# Editing a minibinder against a YopX protein domain-containing protein

The target is a YopX protein domain-containing protein with this sequence: MCQIGDIIVVYRYKDGNKTLPTHSFVVLDDNNGQIQGIDFDFVGLVMSSFKDEEQKKRKLSYPGNFPITPDDQEIYDGDNGESGYIKAEQFYYFNKEKIPYKVIGKLDVEIFNLLIDFIQKLVSDGVIFRQITENL

The starting design is a 94-residue minibinder: MRRRSSKEYFEEYEEEEKKSPPISFSEFLYKFNLSEEEKERILKEYLEEKKPEIIQGIKENKPKSLGEFLELFNFDSSGDAYEDVWYELQKQLQ

Folding the sequences together gives this model.
């Protein structure tokens, strides 16, 4: 079972009509049900790495992308994660029994708290978050 | 040369787009034996071709966020190219 702040790998997941390959997520919320009438096990945000310096500059210019470094992550069975970002505008809702996933590490607790502050600022700025429920 | 041009993918996708429910162009590309690099390039070219329609849709519907933009055009959220279109067009429309 995953916990808030965990870094997980989801091996296949849905978004709209598309089935997407393996990606890493940070867990925002676990098994306490936050949406009326919806039963879910956890909520995740996609983690992406940078391909090159031009992409890094471009992606970090977007207001919904939260930067992370290898030092911000503890990966249990390998090297720490790569430099990258978390896509904070899109919330994926998962049911554990429908998708294959594995906990691979955790986000540093101070960085997780900064991520939460970042999301709260997006809310105060009037951002409407996309909620992806096809994996329930 | 035996590889399809991007335009040939666009033309074939027109038939997929007519189906109900339609799949996205990025989902359509998963049907072919293409590298992730090739799919990303073709998708970027497709979005550039559709740019006037995307601009018109933004003007008419005035989405307020990336999420609303993606839903408006039935784009998926995992494609880096879609995020680029939304934010780069915001810079151009200022």

All structures and binding outcomes described here are computed predictions, not measurements.

1. The starting design serves as the first template, the best design so far. This variant changes binder Glu71 to Leu and Asp84 to Trp. Glu71 rests against target Arg130, while Asp84 forms salt bridges with target Arg58 and Lys59 and a hydrogen bond with target Tyr62. The pair is predicted to impair binding and is dropped. The variant cannot be placed reliably on the target. Removing acids that face basic residues is a plausible cause, though the effects of the two edits cannot be separated.

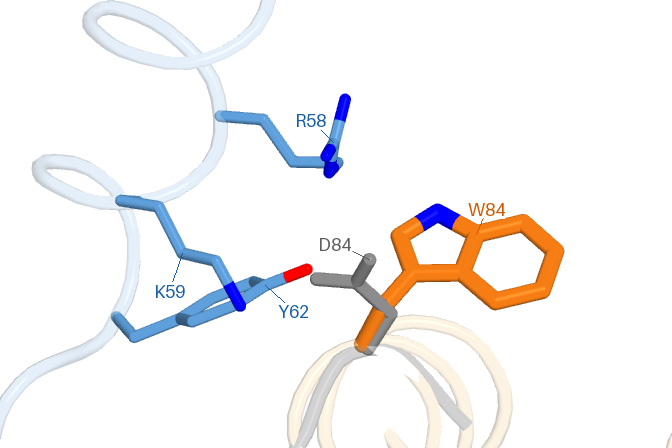
Asp84 to Trp near target Arg58, Lys59 and Tyr62, with the variant laid onto the template's pose (old side chain gray, new one orange, target residues blue). Throughout, dashed lines are the polar contacts of just the one model drawn; the discussion ignores those that don't recur across predictions.

2. Binder Ser65, which hydrogen-bonds to the backbone of target Ile128, changes to Glu, together with Tyr87 to Met. Tyr87 lies against target Tyr62 and Pro63 and hydrogen-bonds to target Glu89. The calculation disfavors the variant, so the template stands. No dependable binding arrangement emerges, which could reflect the loss of either the serine hydroxyl or the tyrosine side chain.

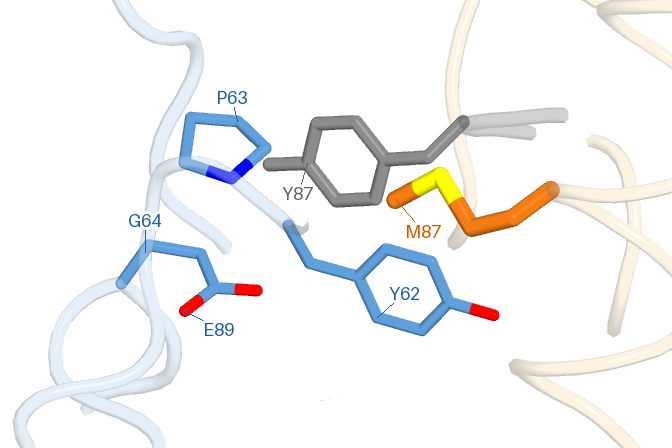
Tyr87 to Met, with target Tyr62, Pro63, Gly64 and Glu89.

3. Glu71 to Asp shortens the helix 4 acid that leans on target Arg130. This variant comes out far ahead in the prediction and becomes the template. Asp71 now forms a salt bridge with that arginine. Elsewhere, binder Ser65 settles against target Ile128, while binder Pro22 loses its backbone hydrogen bond to target Asn17. Since the charge is unchanged, the shorter side chain probably places its carboxylate better for pairing with the guanidinium group.

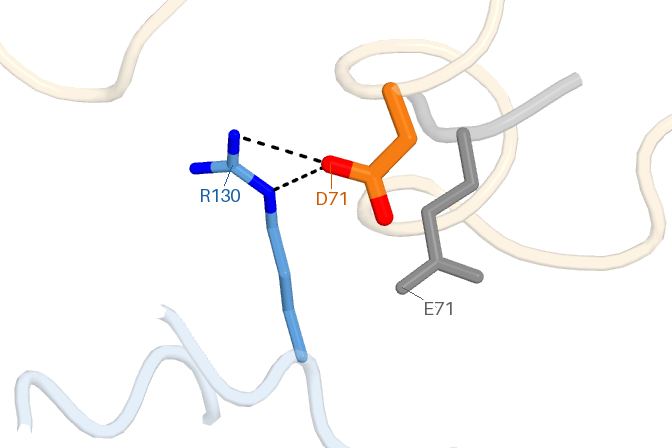
Glu71 to Asp beside target Arg130.

4. Glu68 to Phe replaces a helix 4 residue that only grazes target Ile128. The result is a poorer predicted binder, and Glu68 stays. The ring does lie against the isoleucine, but binder Ser65 no longer does, so the edit may just exchange one contact for another.

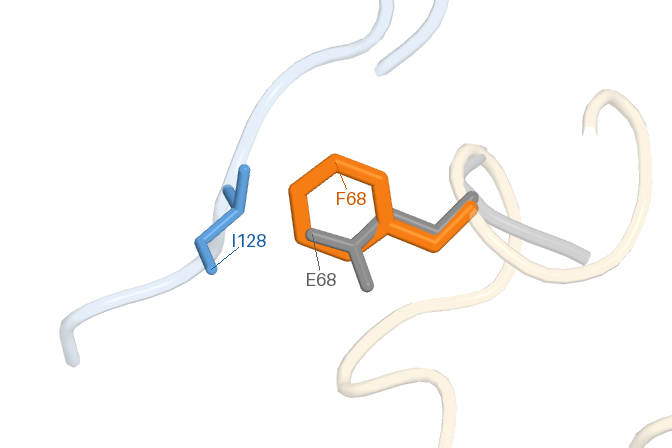
Glu68 to Phe beside target Ile128.

5. Asn74 to Gln lengthens an amide in the loop between binder helices 4 and 5, where it hydrogen-bonds to target Asn17. Predicted binding is essentially unchanged, and the template keeps Asn74. Glutamine bonds to the same partner, suggesting that the loop accommodates an amide of either length.

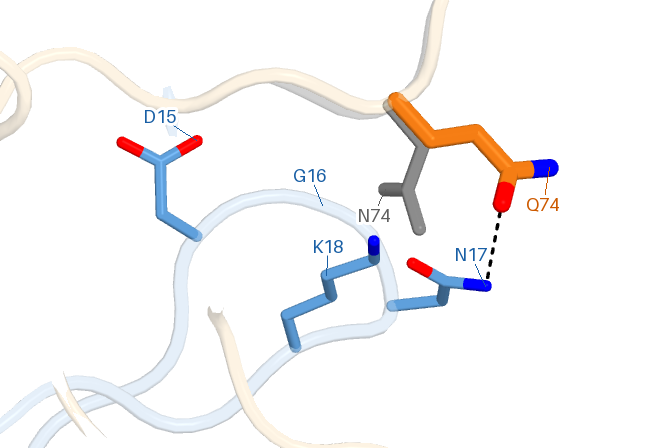
Asn74 to Gln, with target Asp15, Gly16, Asn17 and Lys18.

6. Leu66 to Ser alters a helix 4 residue in light contact with target Glu89 and Gln90. The edit is computed to be strongly unfavorable and is discarded. The binder's placement becomes uncertain. Such marginal contacts do not explain so large an effect; the leucine may instead support the binder's own fold.

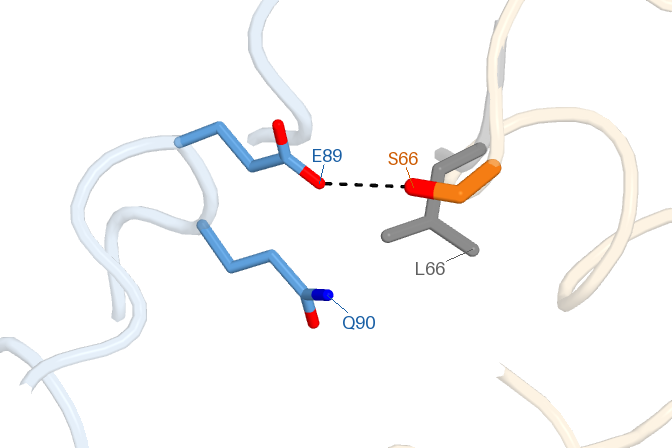
Leu66 to Ser near target Glu89 and Gln90.

7. Asp76 to Leu makes a loop position hydrophobic where the aspartate touches target Asp15 and Leu20. The variant comes out behind in the prediction and is set aside. Leu76 contacts target Lys18 instead. It can lie along the lysine's carbon chain but cannot pair with its charge, which probably makes it a poor substitute for an acid.

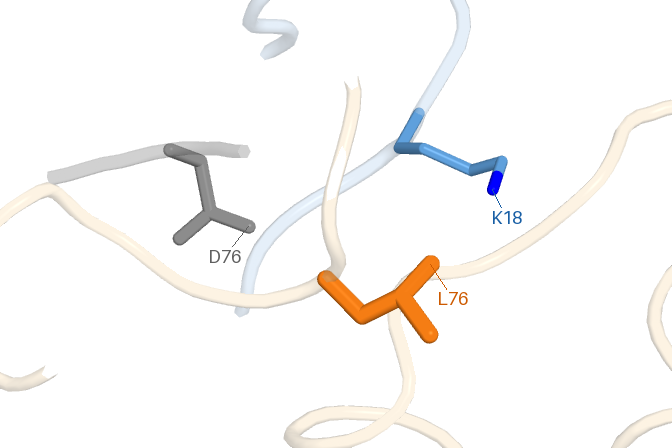
Asp76 to Leu beside target Lys18, with the old binder laid onto the new pose.

8. Asn74 to Thr swaps the amide that hydrogen-bonds to target Asn17 for a short, branched side chain. This is disfavored by the calculation, so the asparagine remains. Thr74 touches target Lys18 but lacks the hydrogen bond. Given that glutamine is tolerated, the reach and bonding of an amide seem to matter here.

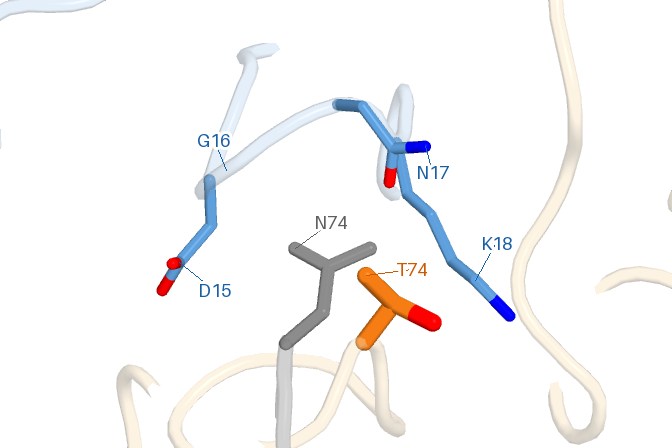
Asn74 to Thr, with target residues Asp15 through Lys18.

9. Asp71 to Glu restores the longer acid at the salt bridge with target Arg130, and Gln92 to Leu changes a helix 5 residue with no consistent target contact. Together they are predicted to impair binding severely, and neither is kept. The modelled complex is too uncertain to interpret. Variant 3 makes the reversal at binder position 71 the likelier cause, although it is not isolated here.

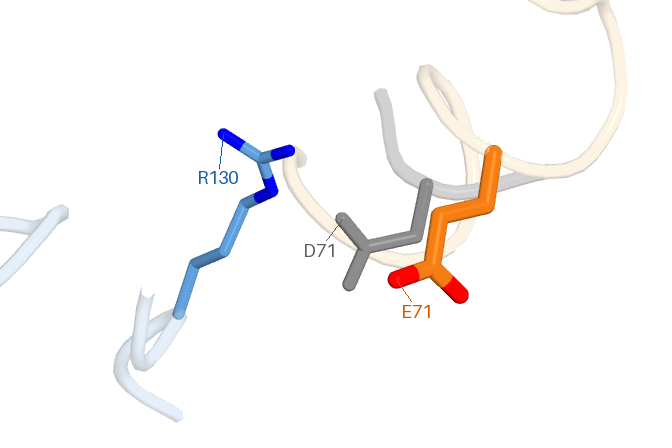
Asp71 to Glu beside target Arg130.

10. Leu70 to Tyr enlarges a helix 4 side chain that sits against target Arg130. The change is computed to be unfavorable and is not adopted. Tyr70 still meets the arginine, but binder Glu40 loses a salt bridge with target Lys51, and binder Glu83 ends up near the like charge of target Glu89. The larger ring may shift how the binder sits.

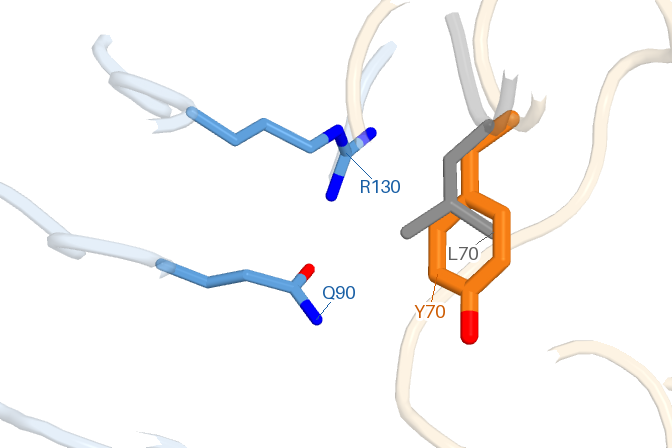
Leu70 to Tyr, with target Gln90 and Arg130.

11. Gly79 to Ala in the loop is combined with Gln92 to Leu. Neither original residue touches the target consistently. The variant comes out about level with the template, which is retained. The new side chains also lack steady contacts, and small gains and losses elsewhere appear to cancel. Tolerance of Leu92 here further implicates Glu71 in variant 9.

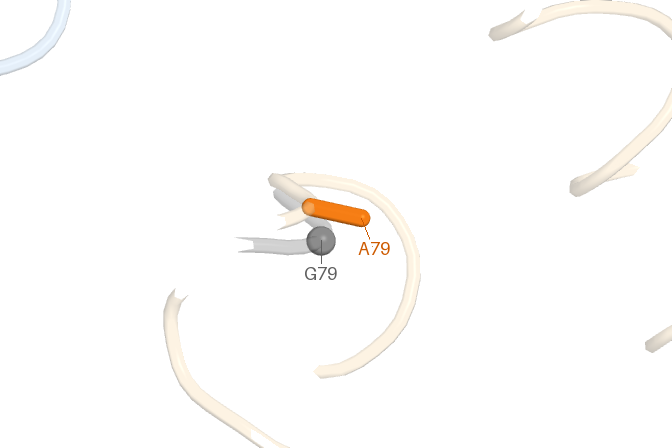
Gly79 to Ala, with no target residue near enough to be drawn.

12. Tyr87 to Ile replaces the helix 5 ring that rests on target Tyr62 and Pro63. The variant is a far poorer predicted binder, so tyrosine stays. As with the methionine in variant 2, no trustworthy docking results. A flat aromatic face probably suits these target rings better than an aliphatic chain does.

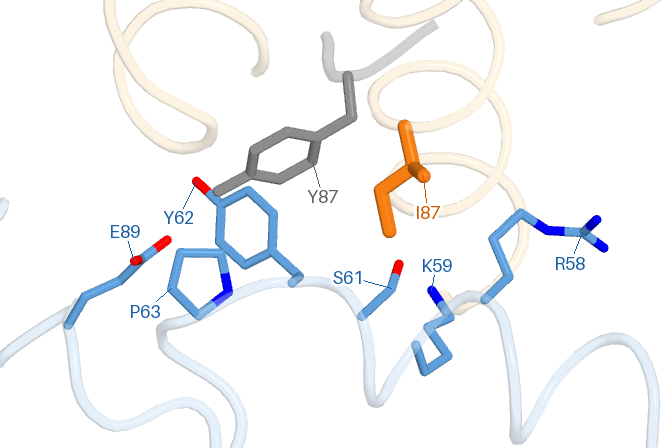
Tyr87 to Ile, with target residues including Tyr62, Pro63 and Glu89.

13. Arg4 to Leu, near the binder's N terminus, accompanies Asp76 to Glu. Arg4 has no stable partner on the target, while Asp76 touches target Asp15 and Leu20. The calculation strongly favors this variant, and both edits enter the template. Glu76 keeps those contacts and adds packing and a salt bridge with target Lys18. Binder Ser78 also gains contact with target His23 and Val46, while Leu4 remains unengaged. The longer acid's reach is the likeliest explanation, but a contribution from Leu4 cannot be excluded.

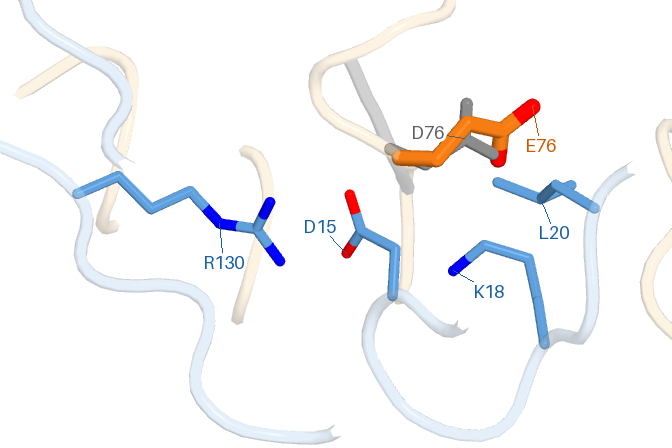
Asp76 to Glu, with target Asp15, Lys18, Leu20 and Arg130.

14. Glu83 to Asp shortens a helix 5 acid that pairs with target Lys59, lies against target Tyr62 and hydrogen-bonds to target Asn65 and Tyr85. The edit is computed to be roughly neutral, and the template keeps Glu83. Asp83 retains the salt bridge and packing without the hydrogen bonds, suggesting that those bonds are the more dispensable part.

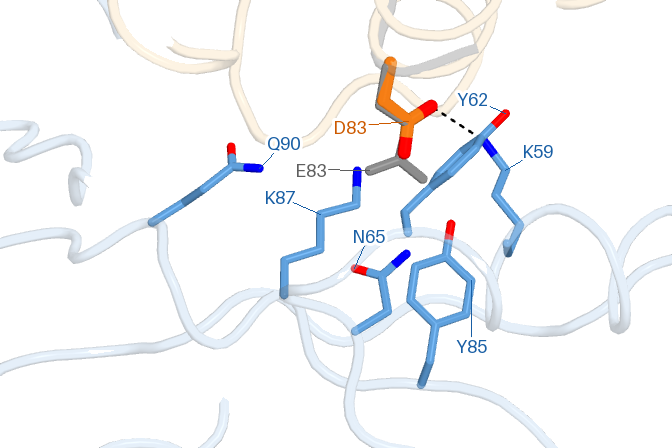
Glu83 to Asp, with target residues including Lys59, Tyr62, Asn65 and Tyr85.

15. Gly79 to Asp comes with Glu83 to Trp. In this template the Gly79 backbone hydrogen-bonds to target Lys87, and Glu83 engages target Lys59, Tyr62, Asn65 and Tyr85. The variant falls far behind in the prediction and is dropped. Its position on the target is unresolved. Losing the salt bridge, adding a bulky ring or restricting the loop could each contribute.

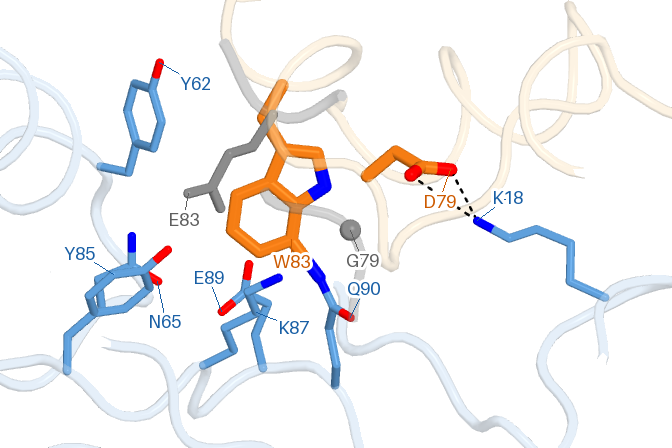
Glu83 to Trp and Gly79 to Asp, with target residues including Tyr62, Asn65, Tyr85 and Lys87.

16. Gly67 to Asp is paired with Asn74 to Phe. Gly67 just brushes target Arg130, and Asn74 now hydrogen-bonds to target Asn17 and Lys18. The combination is strongly disfavored by the calculation, leaving the template as it is. No reliable complex is obtained. Loss of the amide would fit variant 8, but an aspartate crowding the glycine's site could also be responsible.

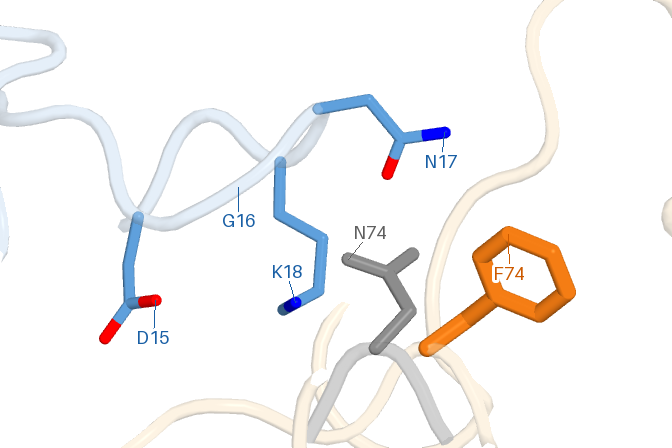
Asn74 to Phe near target Asp15 through Lys18, with the variant laid onto the template's pose.

17. Glu83 to Tyr puts a neutral ring in place of the acid paired with target Lys59. This is predicted to impair binding greatly and is not carried forward. Tyr83 lies against target Tyr62, Lys87 and Gln90, but the salt bridge is gone. So are the hydrogen bonds from binder Asn74 to target Asn17 and from binder Gly79 to target Lys87. Since aspartate is tolerated, the position appears to need negative charge more than added bulk.

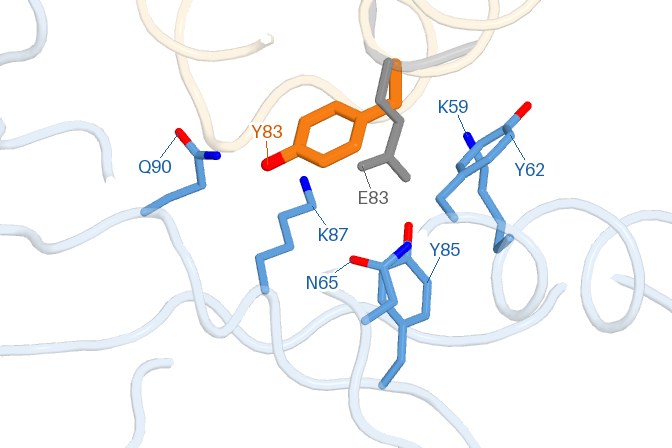
Glu83 to Tyr, with target residues including Lys59, Tyr62, Lys87 and Gln90.

18. Phe75 to Ser changes a loop residue that makes only glancing contact with target Asp15, Lys18 and Arg130. It yields a much poorer predicted binder, and Phe75 is retained. Serine skims the same residues, yet hydrogen bonds disappear elsewhere, including those from binder Glu27 to the backbone of target Thr19 and from binder Asp80 to target Ser48. The phenylalanine may brace the loop from within the binder.

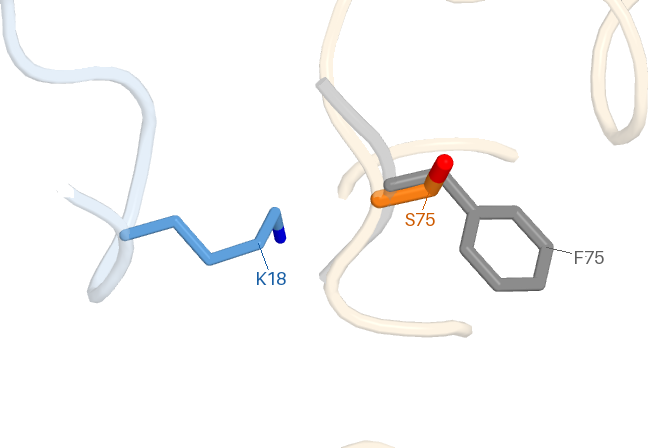
Phe75 to Ser beside target Lys18.

19. Glu76 to Asp shortens the acid paired with target Lys18, while Asp84 to Glu lengthens the one paired with target Arg58 and Lys59. The variant is computed to be highly unfavorable, and neither edit is kept. The binder has no well-defined placement despite its unchanged charge, which suggests that side-chain length matters at one or both sites.

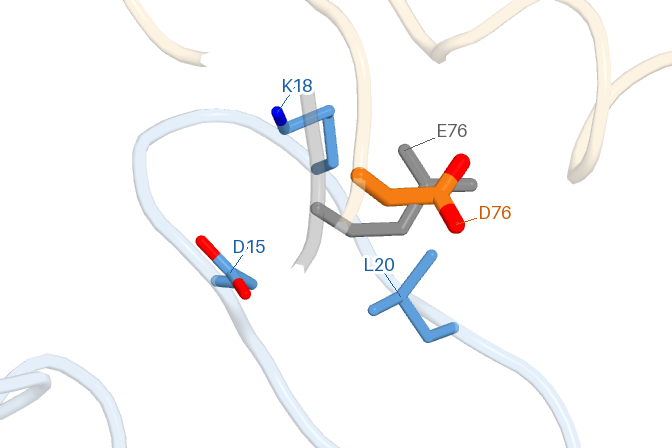
Glu76 to Asp, with target Asp15, Lys18 and Leu20.

The best design overall is variant 13, a far better predicted binder than the start, with a confidently modelled interface. It carries Arg4 to Leu, Glu71 to Asp and Asp76 to Glu.

Final sequence: MRRLSSKEYFEEYEEEEKKSPPISFSEFLYKFNLSEEEKERILKEYLEEKKPEIIQGIKENKPKSLGEFLDLFNFESSGDAYEDVWYELQKQLQ

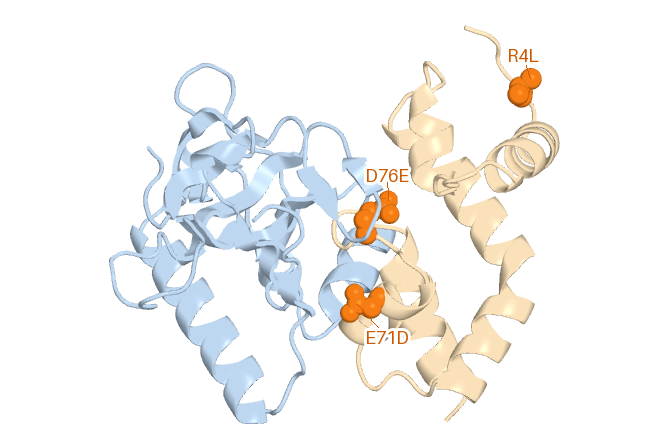
The final complex, with the target pale blue, the binder pale orange and the side chains that differ from the start as orange spheres.

Against this target, the predictions favor a binder that meets basic side chains with acids of suitable length. These are Asp71 for target Arg130, probably Glu76 for target Lys18, either Glu or Asp at position 83 for target Lys59, and Asp84 for target Arg58 and Lys59, though position 84 is only tested alongside other edits. They also favor an amide at binder position 74 for target Asn17, Tyr87 against target Tyr62 and Pro63, and Leu70 against target Arg130. Binder Ser77 through Asp80 add a network of modelled hydrogen bonds, with Asp80 also pairing with target Lys87.

The predictions argue against trading these acids or the amide for hydrophobic or aromatic side chains, even where new packing appears, and against replacing Tyr87 with an aliphatic residue or adding rings at binder positions 68 and 70. They also favor keeping binder Leu66 and Phe75, which hardly contact the target but may hold the binding surface in shape.